Swapping residues in a minibinder against a CBS domain protein

The target is a CBS domain-containing protein from Gammaproteobacteria.

Target sequence: MKHLQLFRANNANHLARPVAMGALSTRDSALEVFTDFHTSPALIVNASLSALQAESMMKTAHVRLKIVVDKGERVVGVVSLDDLSNQEVIKRISQGFDRSELKVADFMRPLSALKAFSWSELQDASIQDVIDSLEHSGQQHCLVVDRKEQEIRGIISASDIARKLKLPIDIHSESNFARISHVIYQQINPQRSLVNSA

Starting binder: SVDKWPDQSPMGNPPGLTVEEQIQRYEESIRAAKAELERLQNAPDAGSPKNIRKIEDTKLQIKQLTRELKMLIDYNQ

Structure prediction before any mutation:
């Protein structure tokens, strides 16, 4: 049993401040920015579902992206709210497509257009390694594949990295790994971005 | 706003929504989809290829919304 000792507080004159919870740096493990489908089941949408219904479901779920599957729940791609934007729909309508016949598959990024990291390599990677590897890929998303289990283990997105690192990036515009890399470079080397410091 | 939403989350938890509000949004979406399914099934052209596809799509929508609602409820227990 221990009684707490009291003392006079006159030697402490500074307030503690909140520790920045969730503050990440690019030297932290890539697993900090990885969406792991083993810990949170993927939110999915069927490729044959209408684009309007899929957008509605994403807004209901408050997510910007869904994994696209076929009738057998095999992954065939990914689709984002940006992919389903009014601008993208208008482009298809202007090409002669009927709005009611537009499907997720017409807007998705197919699996063949996506790149992947192996799960085994990602476990030893930093966030910076991910950004560097994807900087020139033109990708907004990258899958993580467990080659041993032959499954899609998760996904990494430029927009999620930007949010978790608290980068000043407009997510409504093109958020890709090149943009992420550029913003990080400016934060690390602010004196190189200064001009005419006279 | 939508630019603050994560790409994936079973919670779909943007700033300013409570779990109860999110549950209500799913329940309203499911109710609306079930009403649409009933309308399609009772339509004079329910047997047309276009309406058969809409019926199947709406059934899939209900199934997936229900699964997501269950995930949301289970996460908060």
């Amino acid at each position: 049993m221990k009684h707490l000792q009291l003392f006079r507080a006159n030697n402490a004159n500074h307030l503690a401040r909140p520790v920045a919870m969730g503050a990440l740096s690019t030297r932290d493990s890539a697993l900090e920015v990885f969406t792991d489908f083993h810990t949170s089941p993927a939110l999915i949408v069927n490729a044959s579902l209408s684009a309007l219904q899929a957008e509605s479901m994403m807004k209901t779920a408050h997510v910007r992206l869904k994994i696209v599957v076929d009738k057998g729940e095999r992954v065939v791609g990914v689709v984002s709210l940006d992919d389903l934007s009014n601008q993208e729909v208008i482009k298809r309508i202007s090409q002669g497509f009927d709005r009611s016949e537009l499907k997720v598959a017409d807007f998705m990024r197919p699996l063949s257009a996506l790149k992947a990291f192996s799960w085994s390599e990602l476990q030893d990677a930093s966030i910076q390694d991910v950004i560097d590897s994807l900087e020139h890929s033109g990708q907004q998303h990258c899958l993580v594949v467990d080659r041993k289990e032959q499954e899609i283990r998760g996904i990494i997105s430029a927009s999620d990295i930007a949010r978790k690192l608290k980068l000043p990036i407009d997510i409504h515009s093109e958020s890709n790994f090149a943009r992420i890399s550029h913003v990080i470079y400016q934060q690390i080397n602010p004196q190189r971005s200064l001009v005419n410091s006279a | 706003s939508v630019d603050k939403w994560p790409d994936q989350s079973p919670m779909g938890n943007p700033p300013g929504l409570t779990v109860e509000e999110q549950i209500q949004r799913y329940e309203e979406s499911i109710r609306a989809a079930k009403a649409e399914l009933e309308r399609l099934q009772n339509a004079p052209d329910a047997g047309s290829p276009k309406n058969i596809r809409k019926i199947e799509d709406t059934k899939l929508q209900i199934k997936q919304l229900t699964r997501e609602l269950k995930m949301l409820i289970d996460y908060n227990q």

All structures here are computer models, and every effect on binding is predicted from them, not measured.

Do Pro6Glu and Gln22Leu strengthen the binder's hold on the target? Prediction: No, binding gets much weaker. In the starting design, Pro6 shares a backbone hydrogen bond with target Arg64, and Gln22 bonds to the backbone of target Thr60. Leucine's side chain cannot do that, and losing proline may loosen the binder's loop, but the variant's placement is too uncertain to tell.

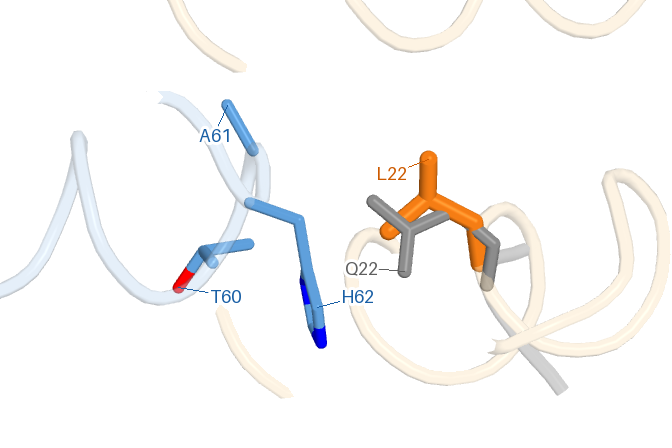
Gln22Leu near target Thr60, Ala61 and His62, overlaid on the earlier pose, with the old side chain gray, the new one orange and target residues blue. Each close-up shows one of several predicted models, with close polar atoms joined by dashes; the text follows the consensus of the predictions, so the two can differ.

Do Arg25Tyr and Tyr26His strengthen binding? Prediction: No, it weakens sharply. On the binder's first helix, Arg25 hydrogen-bonds to the backbone of target Lys59, while Tyr26 rests against target Thr60 and Ala61. Changing both may unseat this helix, though the model gives no dependable arrangement.

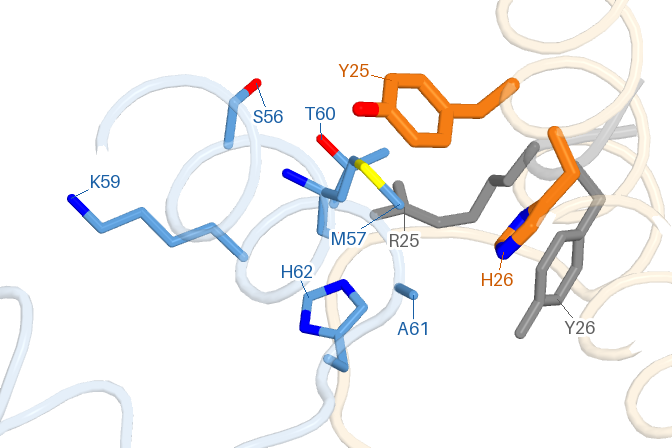
Arg25Tyr and Tyr26His beside target Lys59, Thr60, Ala61 and His62.

What's the binding verdict on Asp57Leu with Leu65Tyr? Prediction: Unfavorable, with far weaker binding. On the second helix, Leu57 meets target Leu49 as the aspartate did, and Tyr65 keeps target Met57 while adding Thr60. Binder Gln8, however, loses touch with target Leu65. The bulkier tyrosine might shift the fit, but these small changes hardly explain the drop.

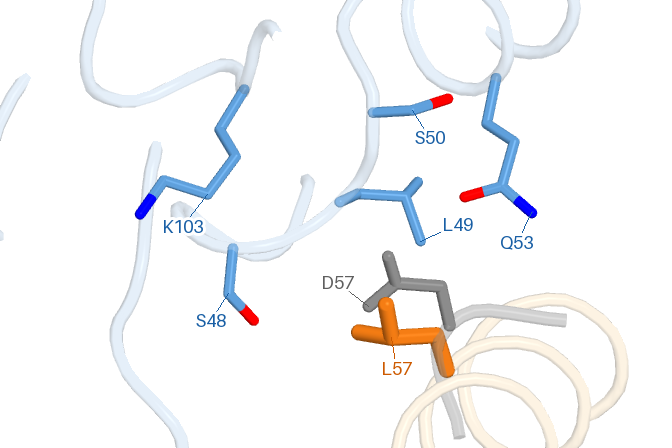
Asp57Leu near target Leu49, Ser50 and Gln53.

True or false: Val2Asp and Arg25Asn change binding very little. Prediction: False; it deteriorates badly, and the binder's position becomes uncertain. Val2 bonds to target Arg64 through its backbone, which aspartate could also offer. Asparagine may be too short to reach target Lys59 as Arg25 does.

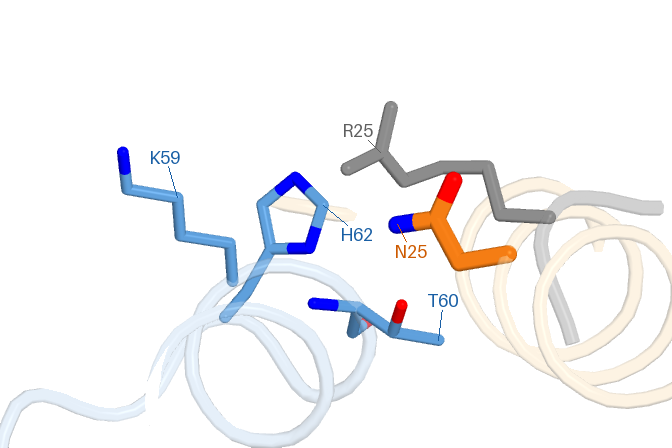
Arg25Asn near target Lys59, Thr60 and His62, overlaid on the earlier pose.

Do Gly12Tyr and Thr58His tighten the binder's grip? Prediction: No, it becomes far looser, with no reliable docked structure. Gly12, in the loop, has no lasting contact, and Thr58 only grazes target Gln53. The old contacts offer no explanation, although the larger rings may simply lack room.

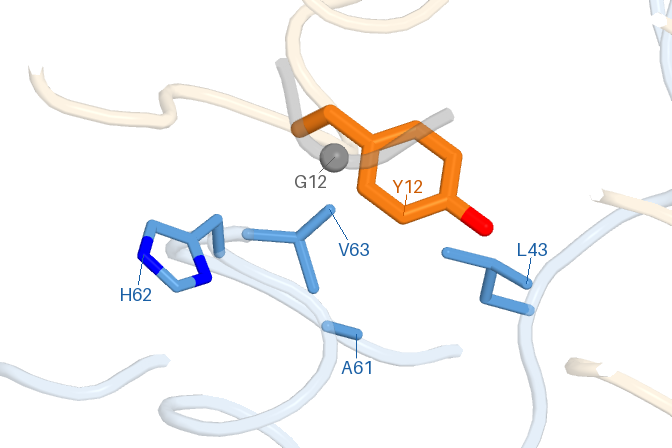
Gly12Tyr near target Leu43, His62 and Val63, overlaid on the earlier pose.

Is binding stronger with Asp3Ala and Gln22Met? Prediction: No, it is much weaker. Asp3 lies against target His172 and near the like charge of target Asp170. Alanine removes that repulsion but offers less surface, and methionine cannot replace Gln22's bond to target Thr60. The model cannot place this variant with confidence.

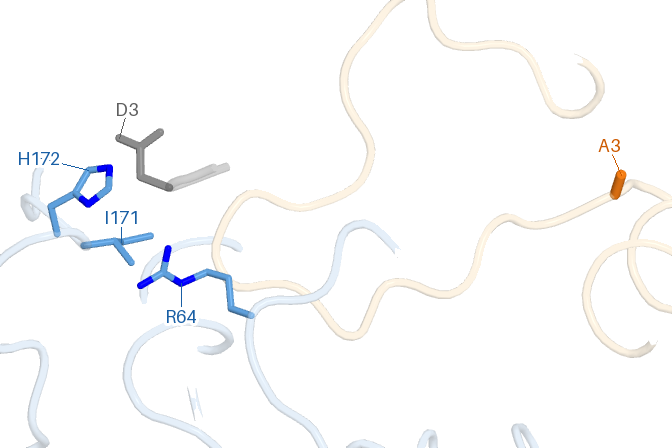
Asp3Ala near target Arg64, Ile171 and His172, overlaid on the earlier pose.

What's the verdict on Pro6Ala with Gln64Lys? Prediction: Unfavorable, by a wide margin. The loop loses a stiffening proline, and a positive charge arrives where Gln64 lies against hydrophobic target Ile44 and Met57. Either could be costly, and the new contacts are too uncertain to read.

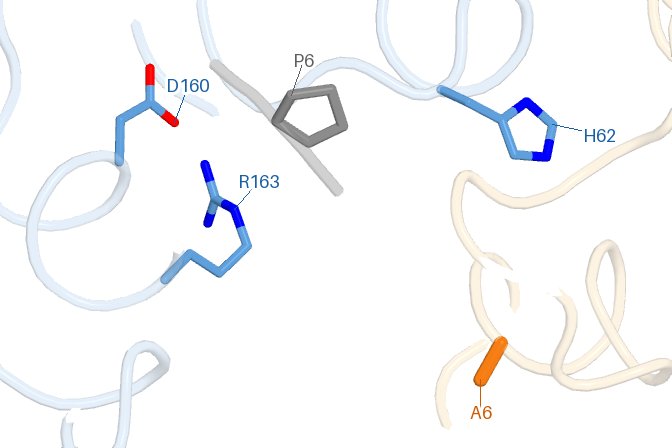
Pro6Ala near target His62, Asp160 and Arg163, overlaid on the earlier pose.

True or false: Val2Asp and Trp5Tyr leave binding about the same. Prediction: False; it falls steeply, and no trustworthy complex emerges. Trp5 nestles among target Lys59, His62, Val63, Arg64 and Leu81, which a smaller ring may cover poorly. Asp2 has now appeared in another weak variant, so it could also be responsible.

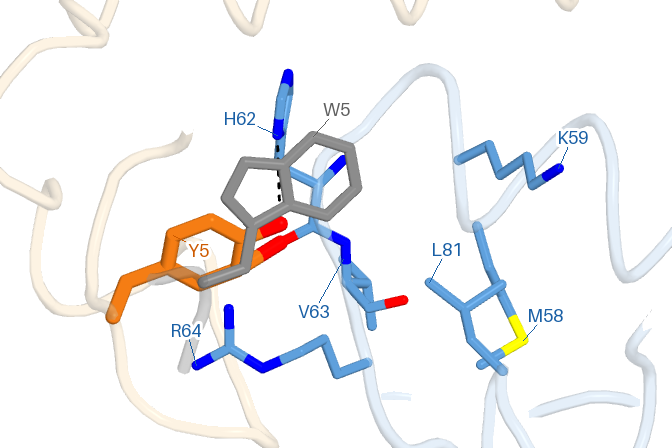
Trp5Tyr among target Lys59, His62, Val63, Arg64 and Leu81.

Do Ser9Ala and Lys50Arg strengthen the binder's hold? Prediction: Yes, binding strengthens. Ser9 only brushes target Val63, whereas Ala9 makes a backbone hydrogen bond to target Ser40. Arg50 bonds to target Ser100, where lysine had no steady partner, and binder Asp3 gains a bond to target His172. These additions plausibly outweigh binder Gln64 leaving target Ile44. This variant becomes the current lead.

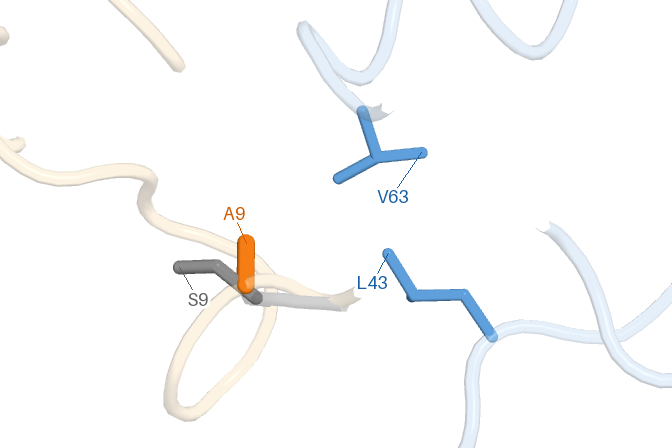
Ser9Ala near target Leu43 and Val63.

Do Gln61Leu and Gln64Met improve binding over the current lead? Prediction: Yes, they do. Leu61 keeps the glutamine's contacts with target Gln53 and Met57. Met64 extends beyond target Met57 to Ile44, Val45 and Asn46, and binder Met11 gains target Leu43. Nonpolar side chains seem to suit this largely hydrophobic patch, even though hydrogen bonds from binder Arg50 and Thr58 disappear. Both swaps are kept.

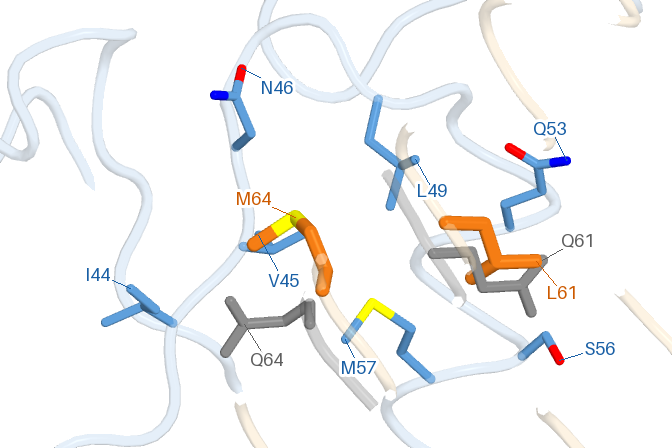
Gln61Leu and Gln64Met beside target Ile44, Val45, Asn46, Gln53 and Met57.

What's the binding verdict on Met11Phe with Arg25Ile? Prediction: Unfavorable, with much weaker binding. Met11 lies on target Pro41 and Leu43, but Phe11 merely skims target Ser40. Arg25 hydrogen-bonds to target His62 and the backbone of Lys59 and Thr60, whereas Ile25 just leans on Thr60. Binder Gln22 and Ser29 also lose their bonds to that threonine. A new salt bridge from binder Asp7 to target Arg64 apparently cannot compensate.

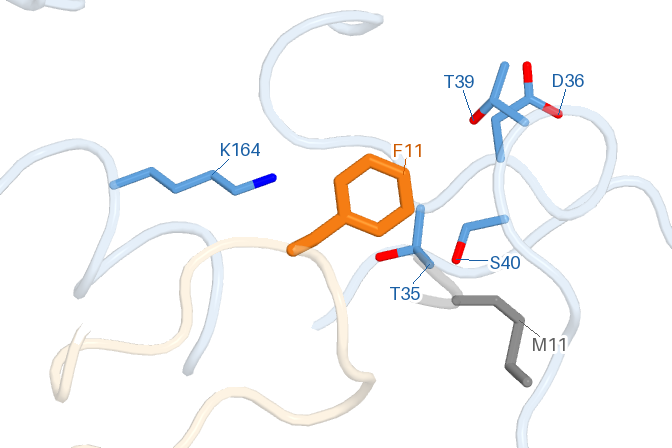
Met11Phe near target Thr39 and Ser40, with the old binder overlaid on the new pose.

True or false: Pro14Ala and Arg50Lys make little difference to the current lead. Prediction: False; binding improves. Ala14 touches target His62 more lightly than proline did, and the restored Lys50 keeps the salt bridge that arginine had formed with target Asp98. The benefit may be indirect: binder Pro15 gains a backbone bond to target His62, and binder Asp7 and Arg67 settle against target Ser157 and Ile44, respectively. Both swaps carry forward.

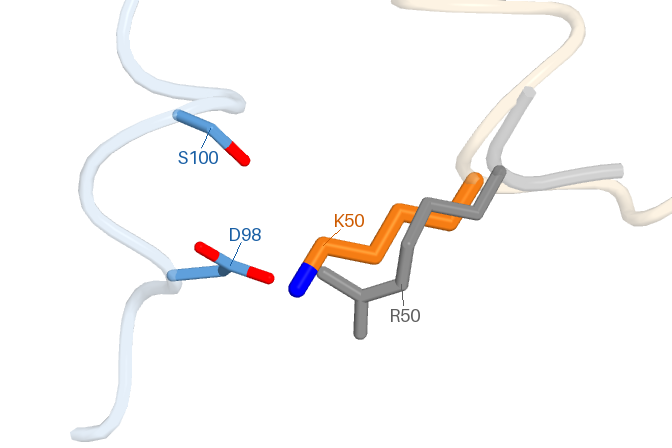
Arg50Lys near target Asp98 and Ser100.

Do Asp7Val and Asp57Tyr give a firmer hold? Prediction: No, binding gets weaker. Val7 keeps the backbone bonds and escapes the like charge of target Asp160, but forfeits hydrogen bonds to target His141, Ser157 and Ser159. Tyr57 lies against target Ser50 and Lys103 without the aspartate's bonds to Ser50. These polar sites probably reward hydrogen bonding over added hydrophobic surface.

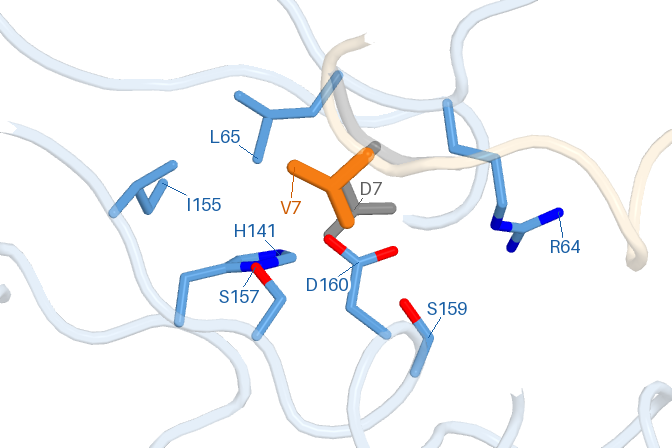
Asp7Val among target Leu65, His141, Ser157, Ser159 and Asp160.

Do Lys4Glu and Arg67Leu strengthen binding? Prediction: Yes, it gets stronger. Glu4, like the lysine, only grazes target Arg163, though its negative charge should suit that neighbor better. Leu67 gives up arginine's contact with target Ile44 and salt bridge to target Glu73. Meanwhile binder Asp3 gains a backbone bond to target Arg163, and binder Gln8 meets target Phe37 and Leu65. Other backbone bonds vanish, so contacts only partly explain the gain. This variant is now the current lead.

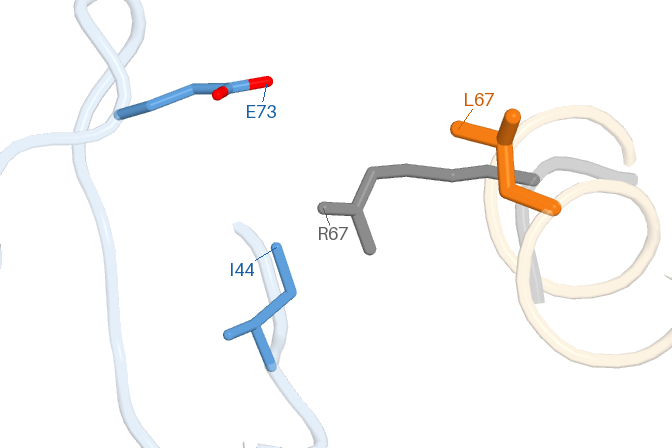
Arg67Leu near target Ile44 and Glu73.

What's the verdict on Lys54Asp with Leu60Gly? Prediction: Unfavorable, with a large loss of binding. Lys54 only brushes target Ser100, and Asp54 finds no regular partner. Leu60 covers target Asn46 and Leu49, while glycine scarcely reaches Leu49, and binder Asp57 lets go of target Ser50. Glycine may both leave a gap and destabilize the helix.

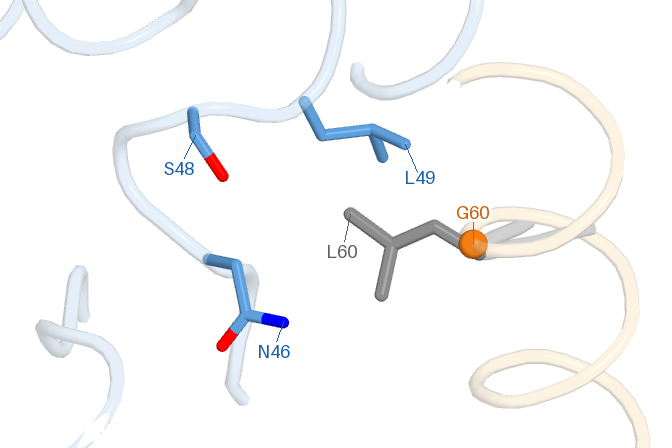
Leu60Gly beside target Asn46, Ser48 and Leu49.

True or false: Pro10Ile and Met64Phe hardly alter binding. Prediction: False; it worsens greatly. Pro10 sits against target His62 and Val63, but Ile10 moves to target Ser40. Phe64 keeps most of methionine's partners but misses target Val45, and binder Asp57 loses its bonds to target Ser50. A rigid ring may fit less well than flexible methionine, or the loop may need its proline.

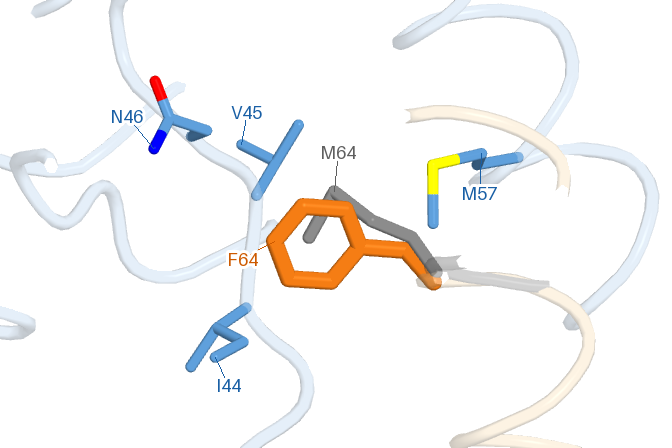
Met64Phe beside target Ile44, Val45, Asn46 and Met57.

Do Tyr26Glu and Leu60Gly strengthen the binder's hold? Prediction: No, binding gets far weaker, and the binder's placement is unclear. A charged side chain replaces the ring lying on target Thr60 and Ala61, and the leucine covering target Asn46 and Leu49 is again removed. Losing packing on both helices is a plausible cause.

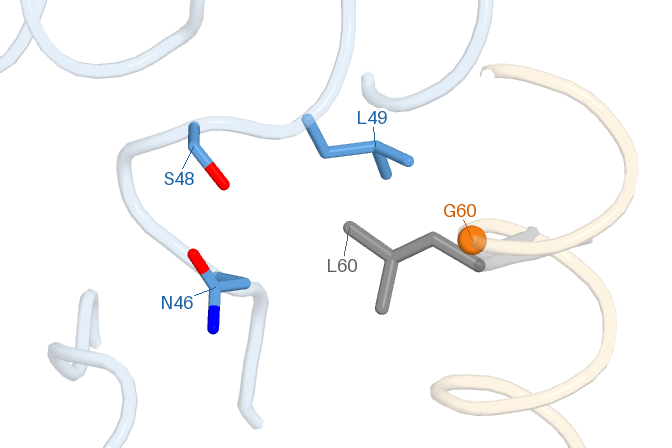
Leu60Gly near target Asn46, Ser48 and Leu49.

The best design overall carries Lys4Glu, Ser9Ala, Pro14Ala, Gln61Leu, Gln64Met and Arg67Leu. It has a confidently modelled interface and is predicted to bind far better than the start.

Final binder: SVDEWPDQAPMGNAPGLTVEEQIQRYEESIRAAKAELERLQNAPDAGSPKNIRKIEDTKLLIKMLTLELKMLIDYNQ

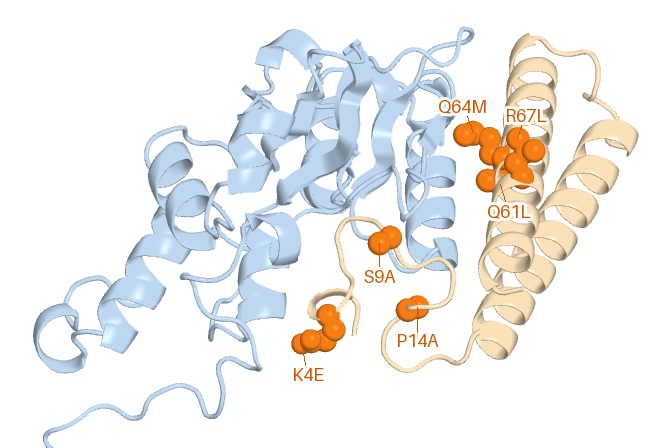
The final complex, with the target pale blue, the binder pale orange and side chains that differ from the start as orange spheres.

What does this target want from a binder? Because the swaps came in pairs, each position's role is an inference. In the binder's opening loop, the predictions favor a large aromatic at Trp5 against target His62, Val63 and Arg64, and a hydrogen-bond acceptor at Asp7 for target His141, Ser157 and Ser159. They favor keeping Pro6, Pro10 and Met11, with Gln8 bonding to the backbone of target Leu43 and Leu65. On the first helix, they favor long, polar Arg25 and aromatic Tyr26 beside target Thr60 to His62.

On the second helix, the predictions favor nonpolar, nonaromatic Leu60, Leu61, Met64 and Leu65 over the target surface around Ile44, Leu49 and Met57. At its edge they favor Asp57 bonding to target Ser50 and a positive charge at position 50 facing target Asp98. They argue against glycine at binder position 60, lysine or a ring at 64, and trading the hydrogen bonds of Asp7, Arg25 or Asp57 for hydrophobic bulk.